User: What chemical problem does this site on an N-acetyltransferase pose for a 63-residue minibinder?
The target is: MTARPPLVPDDFALPQPPATDRYRLEPLGPQHNESDHAAWTGSIDHIRATPGFEQGSWPPADGMTPQANLADLRRHADDFARRVGFTYTVLSVPDGEVIGCVYVYGSRTEPGTVDVASWVRADHADLDADLYRVVRGWLTTAWPFHRLDYAPR
The starting binder is: LLDLLNRRITYNEYEAEMERIEREIREEARRIGAGGHPEEVEALADAILDIIDDEMYKNVDIR

The two are predicted to dock like this:
Amino acid sequence: MTARPPLVPDDFALPQPPATDRYRLEPLGPQHNESDHAAWTGSIDHIRATPGFEQGSWPPADGMTPQANLADLRRHADDFARRVGFTYTVLSVPDGEVIGCVYVYGSRTEPGTVDVASWVRADHADLDADLYRVVRGWLTTAWPFHRLDYAPR
Amino acid sequence: LLDLLNRRITYNEYEAEMERIEREIREEARRIGAGGHPEEVEALADAILDIIDDEMYKNVDIR
């Protein structure tokens, strides 16, 4: 198995994720499975049309089982703990339901580049551009990253 | 295998294919190593698996 180097040093204190009056970010974990699965399976066409997702294979057009989604969330949590990828769920304020997700991973092809992608639910499409600006600002000011690839809005 | 190297794949496809490939390569390595040099044959298997994994991972959608 290919080793992936951590994106930040072991002693780097991870910055607090952003919050606004409409949403807050927190690390994606298995506890979010039901709401995360509902969010993206209900927005597949919307997410596939979102900048950065147009050429990808996720989300699958036919969805996946909750059990398969749980495996993905556990993988994202494991990656987070190993600092090889940082995935944050976007939770609505005040309801706490999943309305989006942010993925922060090392580029597969360009050493030194951090690939960022984000989506929101179709019924929260008005938040997409704001989430992009908030997350991009957070990643460029609070993290030690030199180059971000994050499809603009 | 070749189909997966030529398209974007999901993480589940990547994991399933790598598990299958590793099983097949380890089985062949044990067969060859039974004729002698088992450590050298396993080291070659490790190197082949690393190459395949690197190429597969380039096509993975981690989301």

Reply: The binder must satisfy exposed loop backbone, charged side chains and aromatic rings all at once. The target offers its N-terminus, a loop around S57, a helix carrying D72 and R75, strand residues Y103 and Y105, and a loop bearing R108. All structures and outcomes here are computed, and none is measured.

User: What happens with K58→W and V60→Q in the binder?

Reply: The predicted effect is strongly negative. In the parent, the best design so far, K58 in helix 3 and V60 in the following loop both hydrogen-bond through their backbones to the target's R108. The variant has no reliable pose, so its contacts are unknown.

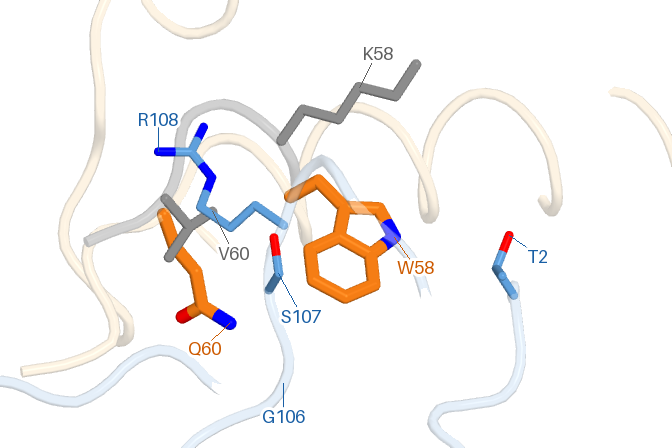
K58→W and V60→Q near target T2 and R108, with old side chains gray, new ones orange and target residues blue. Dashes in these pictures mark polar contacts in a single prediction; the discussion ignores those that don't recur across predictions.

User: And D53→L with K58→Y?

Reply: This variant scores below the parent. D53, in helix 3, originally rests against the target's M1. Leucine might seem a natural partner for methionine, but the pair yields no trustworthy pose, and either change could be responsible.

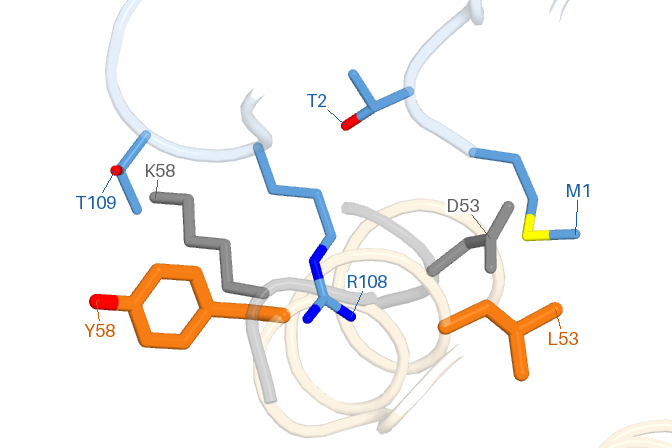
D53→L and K58→Y beside target M1, T2, R108 and T109.

User: How about Y57→T and I62→V?

Reply: Together they are predicted to weaken binding. Y57, in helix 3, lies against the target's R4 and R108 and hydrogen-bonds to R4; the shorter threonine reaches only R108. In the binder's tail, V62 keeps contact with target Y105 and a backbone bond to R75, but loses the one to H76. Binder Y14 gains contact with target M1, evidently too little to compensate.

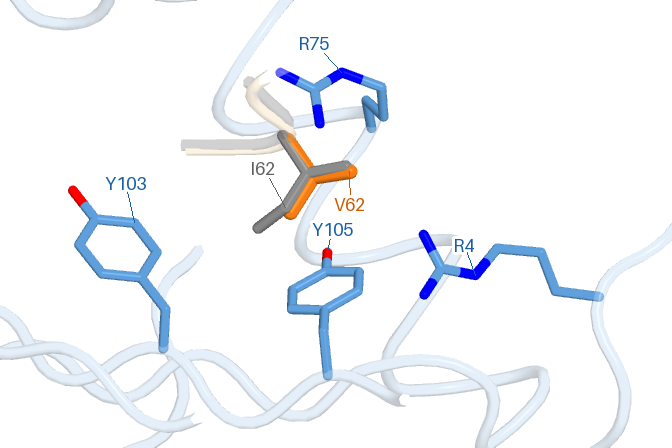
I62→V with target R4, R75, Y103 and Y105.

User: What of N12→Y with D61→F?

Reply: The pair is computed to be highly unfavorable. N12, in helix 2, only grazes the target's A68 and D72, while D61 in the tail hydrogen-bonds to the backbone of target S57 and W58. Phenylalanine's ring cannot make those bonds, a plausible cost, but no dependable pose emerges to check.

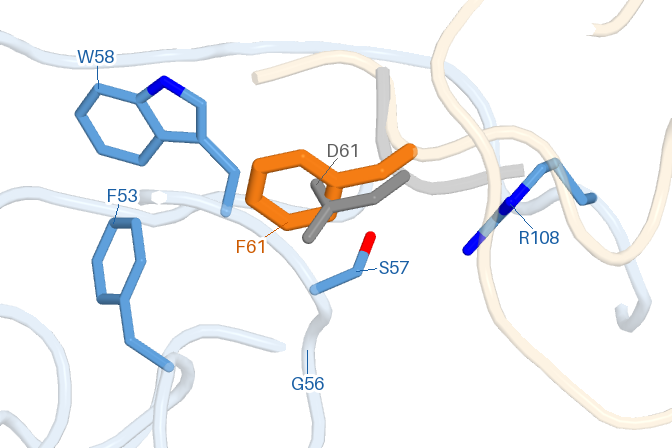
D61→F among target F53, G56, S57, W58 and R108.

User: Suppose we take Y57→D and D61→N.

Reply: That scores far below the parent, with no credible placement. Aspartate lacks the ring that Y57 lays against the target's arginines, and asparagine removes the charge that D61 presents to the target's backbone. Either loss could matter.

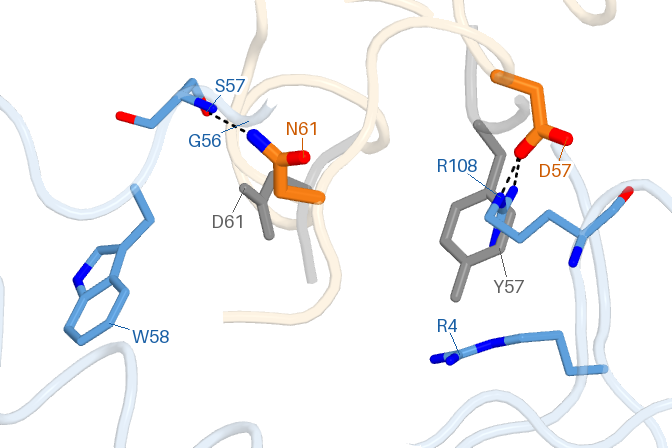
Y57→D and D61→N near target R4, S57, W58 and R108.

User: What do N12→H and A45→V do?

Reply: They are predicted to strengthen binding, and this variant becomes the parent. Where asparagine hardly reached the target, H12 nestles against its M64, A68 and D72, hydrogen-bonding to D72 and the backbone of A68. Histidine offers both a flat surface and polar nitrogens, which seems to suit this mixed patch. Position 45, in helix 3, has no lasting target contact before or after, though its contribution cannot be separated.

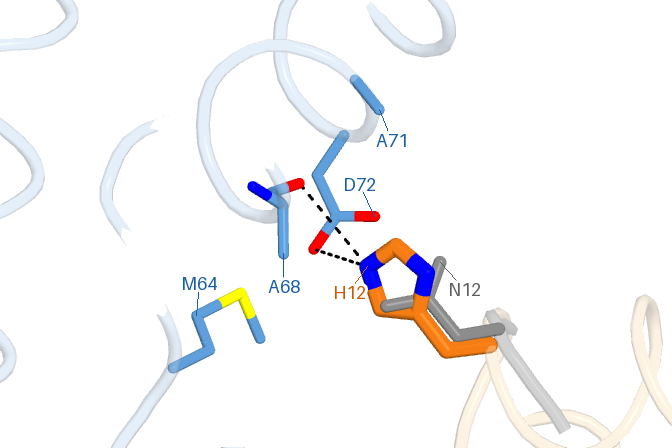
N12→H facing target M64, A68, A71 and D72.

User: And D53→I alone?

Reply: It is inferior by the score. Isoleucine touches the target's M1 just as aspartate does, so the contacts do not explain the drop. A hydrophobic neighbor is apparently no automatic advantage here.

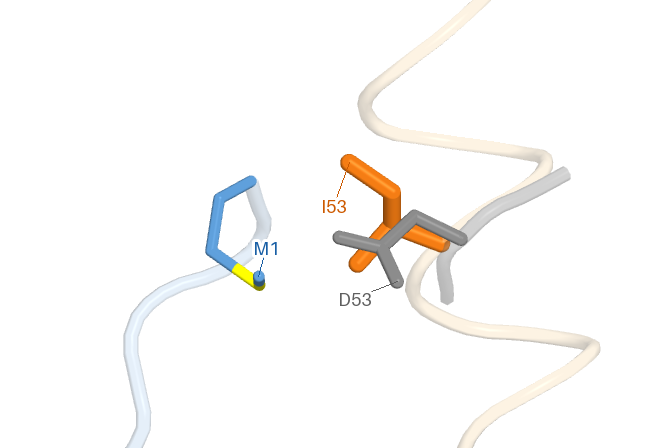
D53→I next to target M1.

User: How do R8→K and V60→F fare?

Reply: The predicted effect is large and negative, and the pose becomes uncertain. R8, in the loop before helix 2, touches the target's G56 and sits near the like-charged R108. Lysine keeps that charge, while phenylalanine adds bulk where V60's backbone bonds to R108. Neither can be singled out.

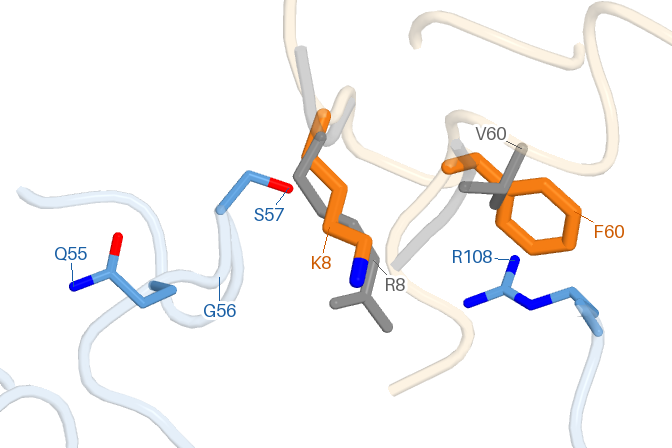
R8→K and V60→F near target Q55, G56, S57 and R108.

User: What about I62→V with R63→N?

Reply: This pair is computed to be favorable, and both changes are carried forward. V62 retains backbone bonds to the target's R75 and H76 and contact with Y105, but leaves Y103. N63 still meets target W58 and Y103, giving up arginine's contacts with G52, F53 and H76. Meanwhile, binder D61 shifts from target W58 toward S57, gaining a hydrogen bond there.

Smaller residues may let the tail settle differently. I62→V also appears in the lower-scoring variant with Y57→T, so its own effect remains unresolved.

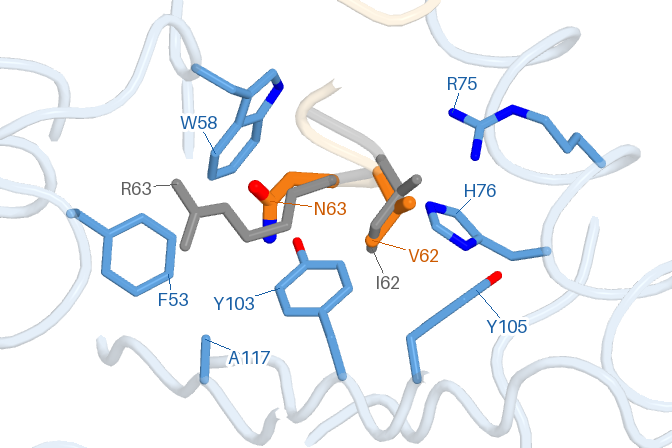
I62→V and R63→N among target F53, W58, R75, H76, Y103 and Y105.

User: Does D50→Q make a difference?

Reply: The predicted effect is about neutral, and the parent stays. D50, in helix 3, just brushes the target's M1 and T2; glutamine makes no persistent contact. Binder D53 also loses a hydrogen bond to the backbone of target T2, suggesting that this bond contributes little.

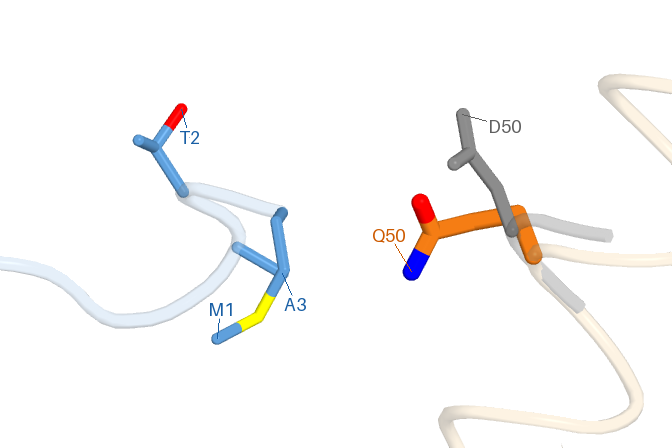
D50→Q beside target M1, T2 and A3.

User: And D53→N with V60→D?

Reply: The variant is far inferior by the score and has no convincing pose. In the parent, D53 contacts the target's M1 and T2, and V60's backbone bonds to R108. An acid near that arginine sounds attractive, but proximity does not ensure a salt bridge. The blame cannot be divided between the changes.

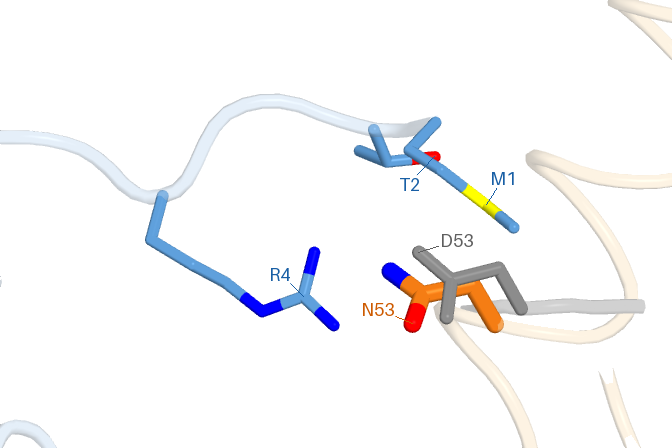
D53→N near target M1, T2 and R4, with the variant laid onto the parent's pose.

User: What follows from Y11→T and D54→H?

Reply: They are predicted to weaken binding greatly. Y11, in helix 2, lies against the target's R75; threonine keeps contact and adds a hydrogen bond. D54, in helix 3, hydrogen-bonds to target T2, which histidine scarcely touches. Losing the ring against arginine, the bond to T2, or both may outweigh the new bond.

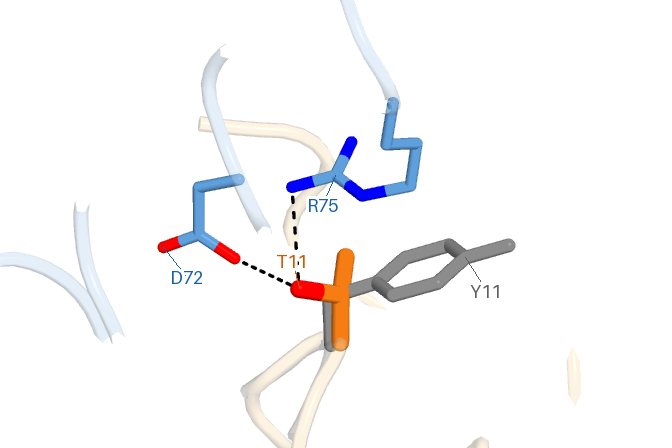
Y11→T with target D72 and R75.

User: What does R8→A do?

Reply: It scores below the parent. Alanine removes the like charge near the target's R108 and touches both G56 and S57. Binder Y14 and Y57 gain contact with target M1, and binder D61 regains its bond to the backbone of target W58. These apparent gains leave the result unexplained.

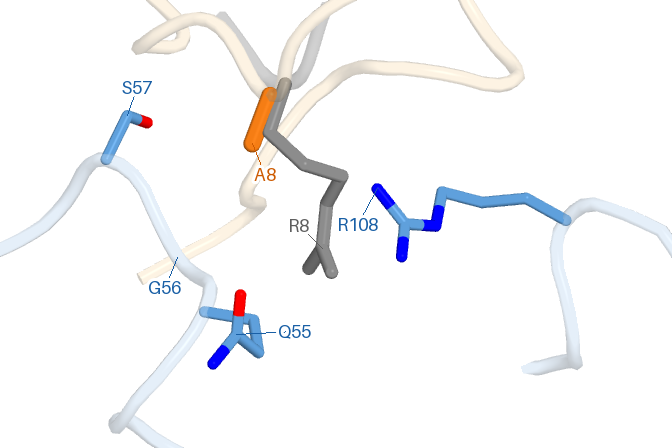
R8→A near target Q55, G56, S57 and R108.

User: How about V60→I and D61→N?

Reply: The pair is computed to be very unfavorable, with no reliable pose. Isoleucine adds just one carbon beside the backbone bond to target R108. Asparagine keeps roughly the shape of D61, which fits against target G56 and hydrogen-bonds to S57, but drops its charge. Both changes look conservative, so at least one position seems exacting.

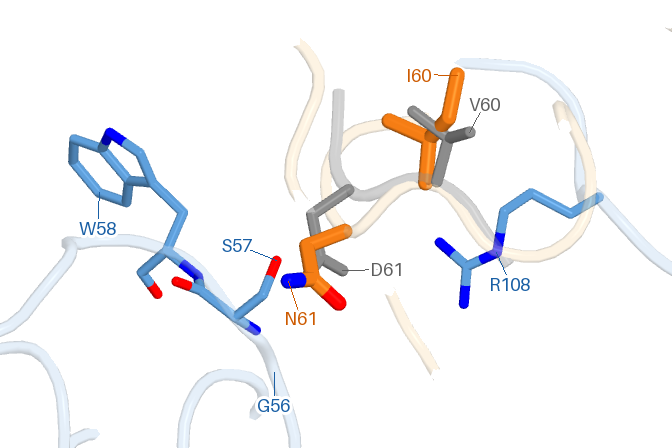
V60→I and D61→N near target G56, S57, W58 and R108, with the variant laid onto the parent's pose.

User: And D61→R by itself?

Reply: Its predicted effect is strongly negative, and no pose can be trusted. A short hydrogen-bond acceptor at the target's S57 becomes a long, positive donor near R108. I infer that this spot prefers a compact acid, which also fits the variants carrying phenylalanine or asparagine here.

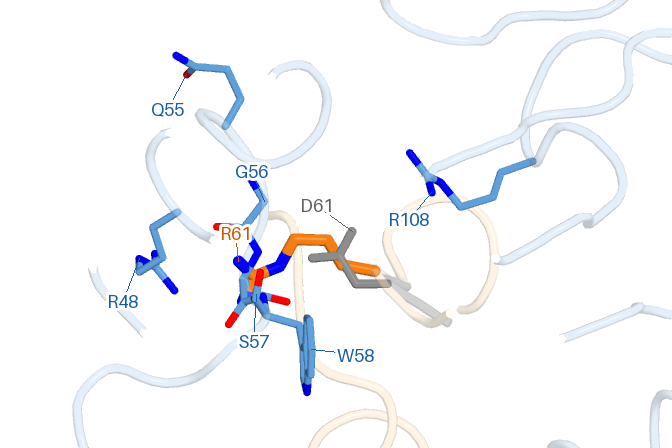
D61→R among target R48, S57, W58 and R108, with the variant laid onto the parent's pose.

User: What happens with Y11→R and Y57→W?

Reply: This variant scores far below the parent. R11 keeps contact with the target's R75 and gains a salt bridge to D79, while W57 meets target R4 as tyrosine does. However, binder H12 loses target M64, and V62 loses its backbone bond to target R75. A local gain may come at the cost of the neighbors' fit.

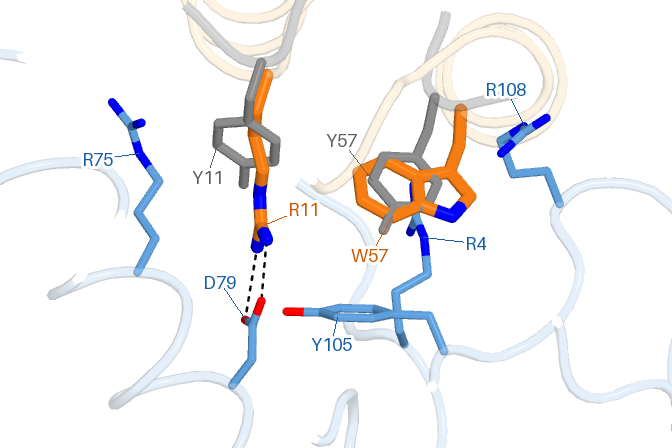
Y11→R and Y57→W with target R4, R75, D79, Y105 and R108.

User: And R8→Y?

Reply: It is predicted to weaken binding. Tyrosine keeps contact with the target's G56 and replaces the like-charge encounter with packing against R108, while binder D61 bonds again to the backbone of target W58. As with alanine, the contacts give no clear reason; arginine may do something they do not capture.

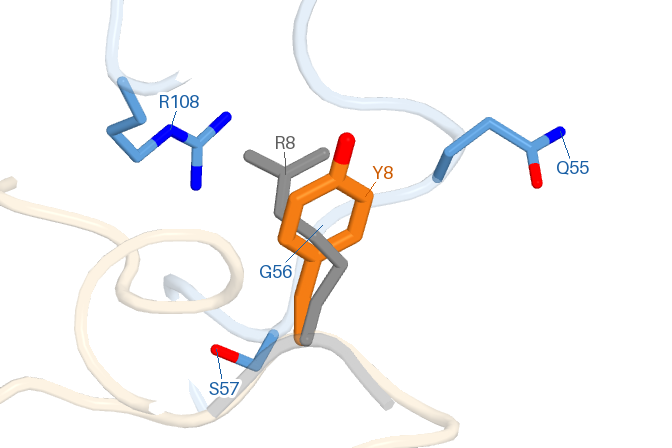
R8→Y near target Q55, G56, S57 and R108.

User: What does D53→G do?

Reply: It is superior by the score and is carried forward. Glycine gives up the bond to the target's T2 and only skims M1. In exchange, binder D54 and Y57 both gain contact with M1, and D54 hydrogen-bonds to T2's backbone. Removing the side chain may let the target's N-terminus lie closer to helix 3, consistent with the lower scores of variants carrying isoleucine, leucine or asparagine here.

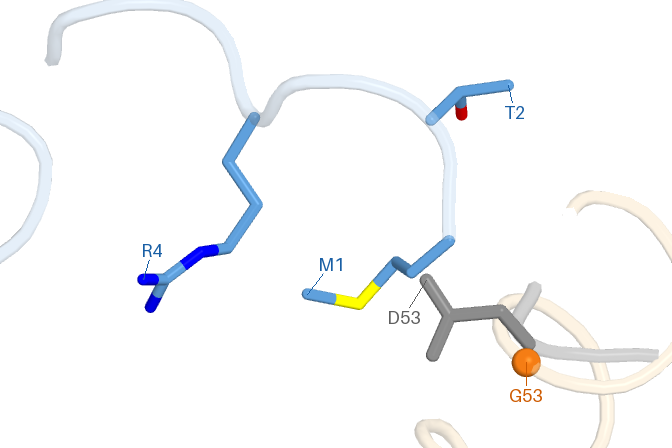
D53→G beside target M1, T2 and R4.

User: Which design is best overall?

Reply: The one carrying N12→H, A45→V, D53→G, I62→V and R63→N. It scores far above the start and has a confidently predicted interface.
Its sequence is: LLDLLNRRITYHEYEAEMERIEREIREEARRIGAGGHPEEVEALVDAILDIIGDEMYKNVDVN

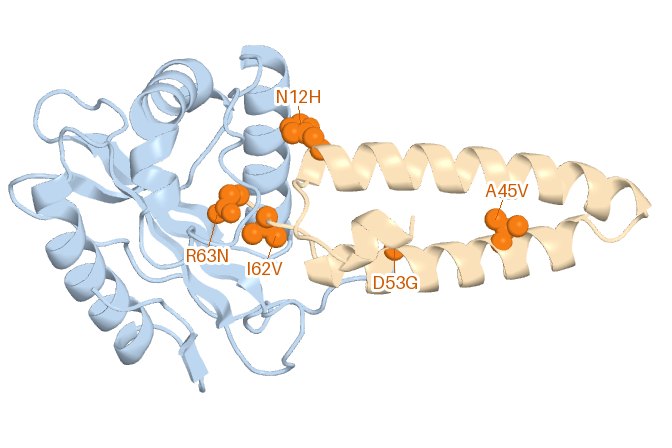
The final complex, with the target pale blue, the binder pale orange and side chains that differ from the start as orange spheres.

User: So what does this target want from a binder?

Reply: The predictions favor a tail that combines backbone bonds with a well-placed acid. Binder D61 hydrogen-bonds to target S57 and, in the final design, forms a salt bridge with R108. The backbones of binder K58 and V60 also hold R108, and those of I9 and T10 hold S57. The modest side chains of binder V62 and N63, favored as a pair, meet target Y105, Y103 and W58.

On the helices, the predictions favor binder H12 against target A68 and D72, tested only alongside V45, and glycine at 53, with D54 bonding to target T2. Binder Y11 and Y57 lay their rings against target arginines and are worth keeping, though they are only ever changed in pairs. Position 50 tolerates glutamine.

The predictions argue against reversing the charge at binder position 61, adding hydrophobic bulk at 53, or trading R8 for alanine or tyrosine to relieve its apparent repulsion. Changes at 58 and 60 also call for caution, since every pair that includes one loses a reliable pose.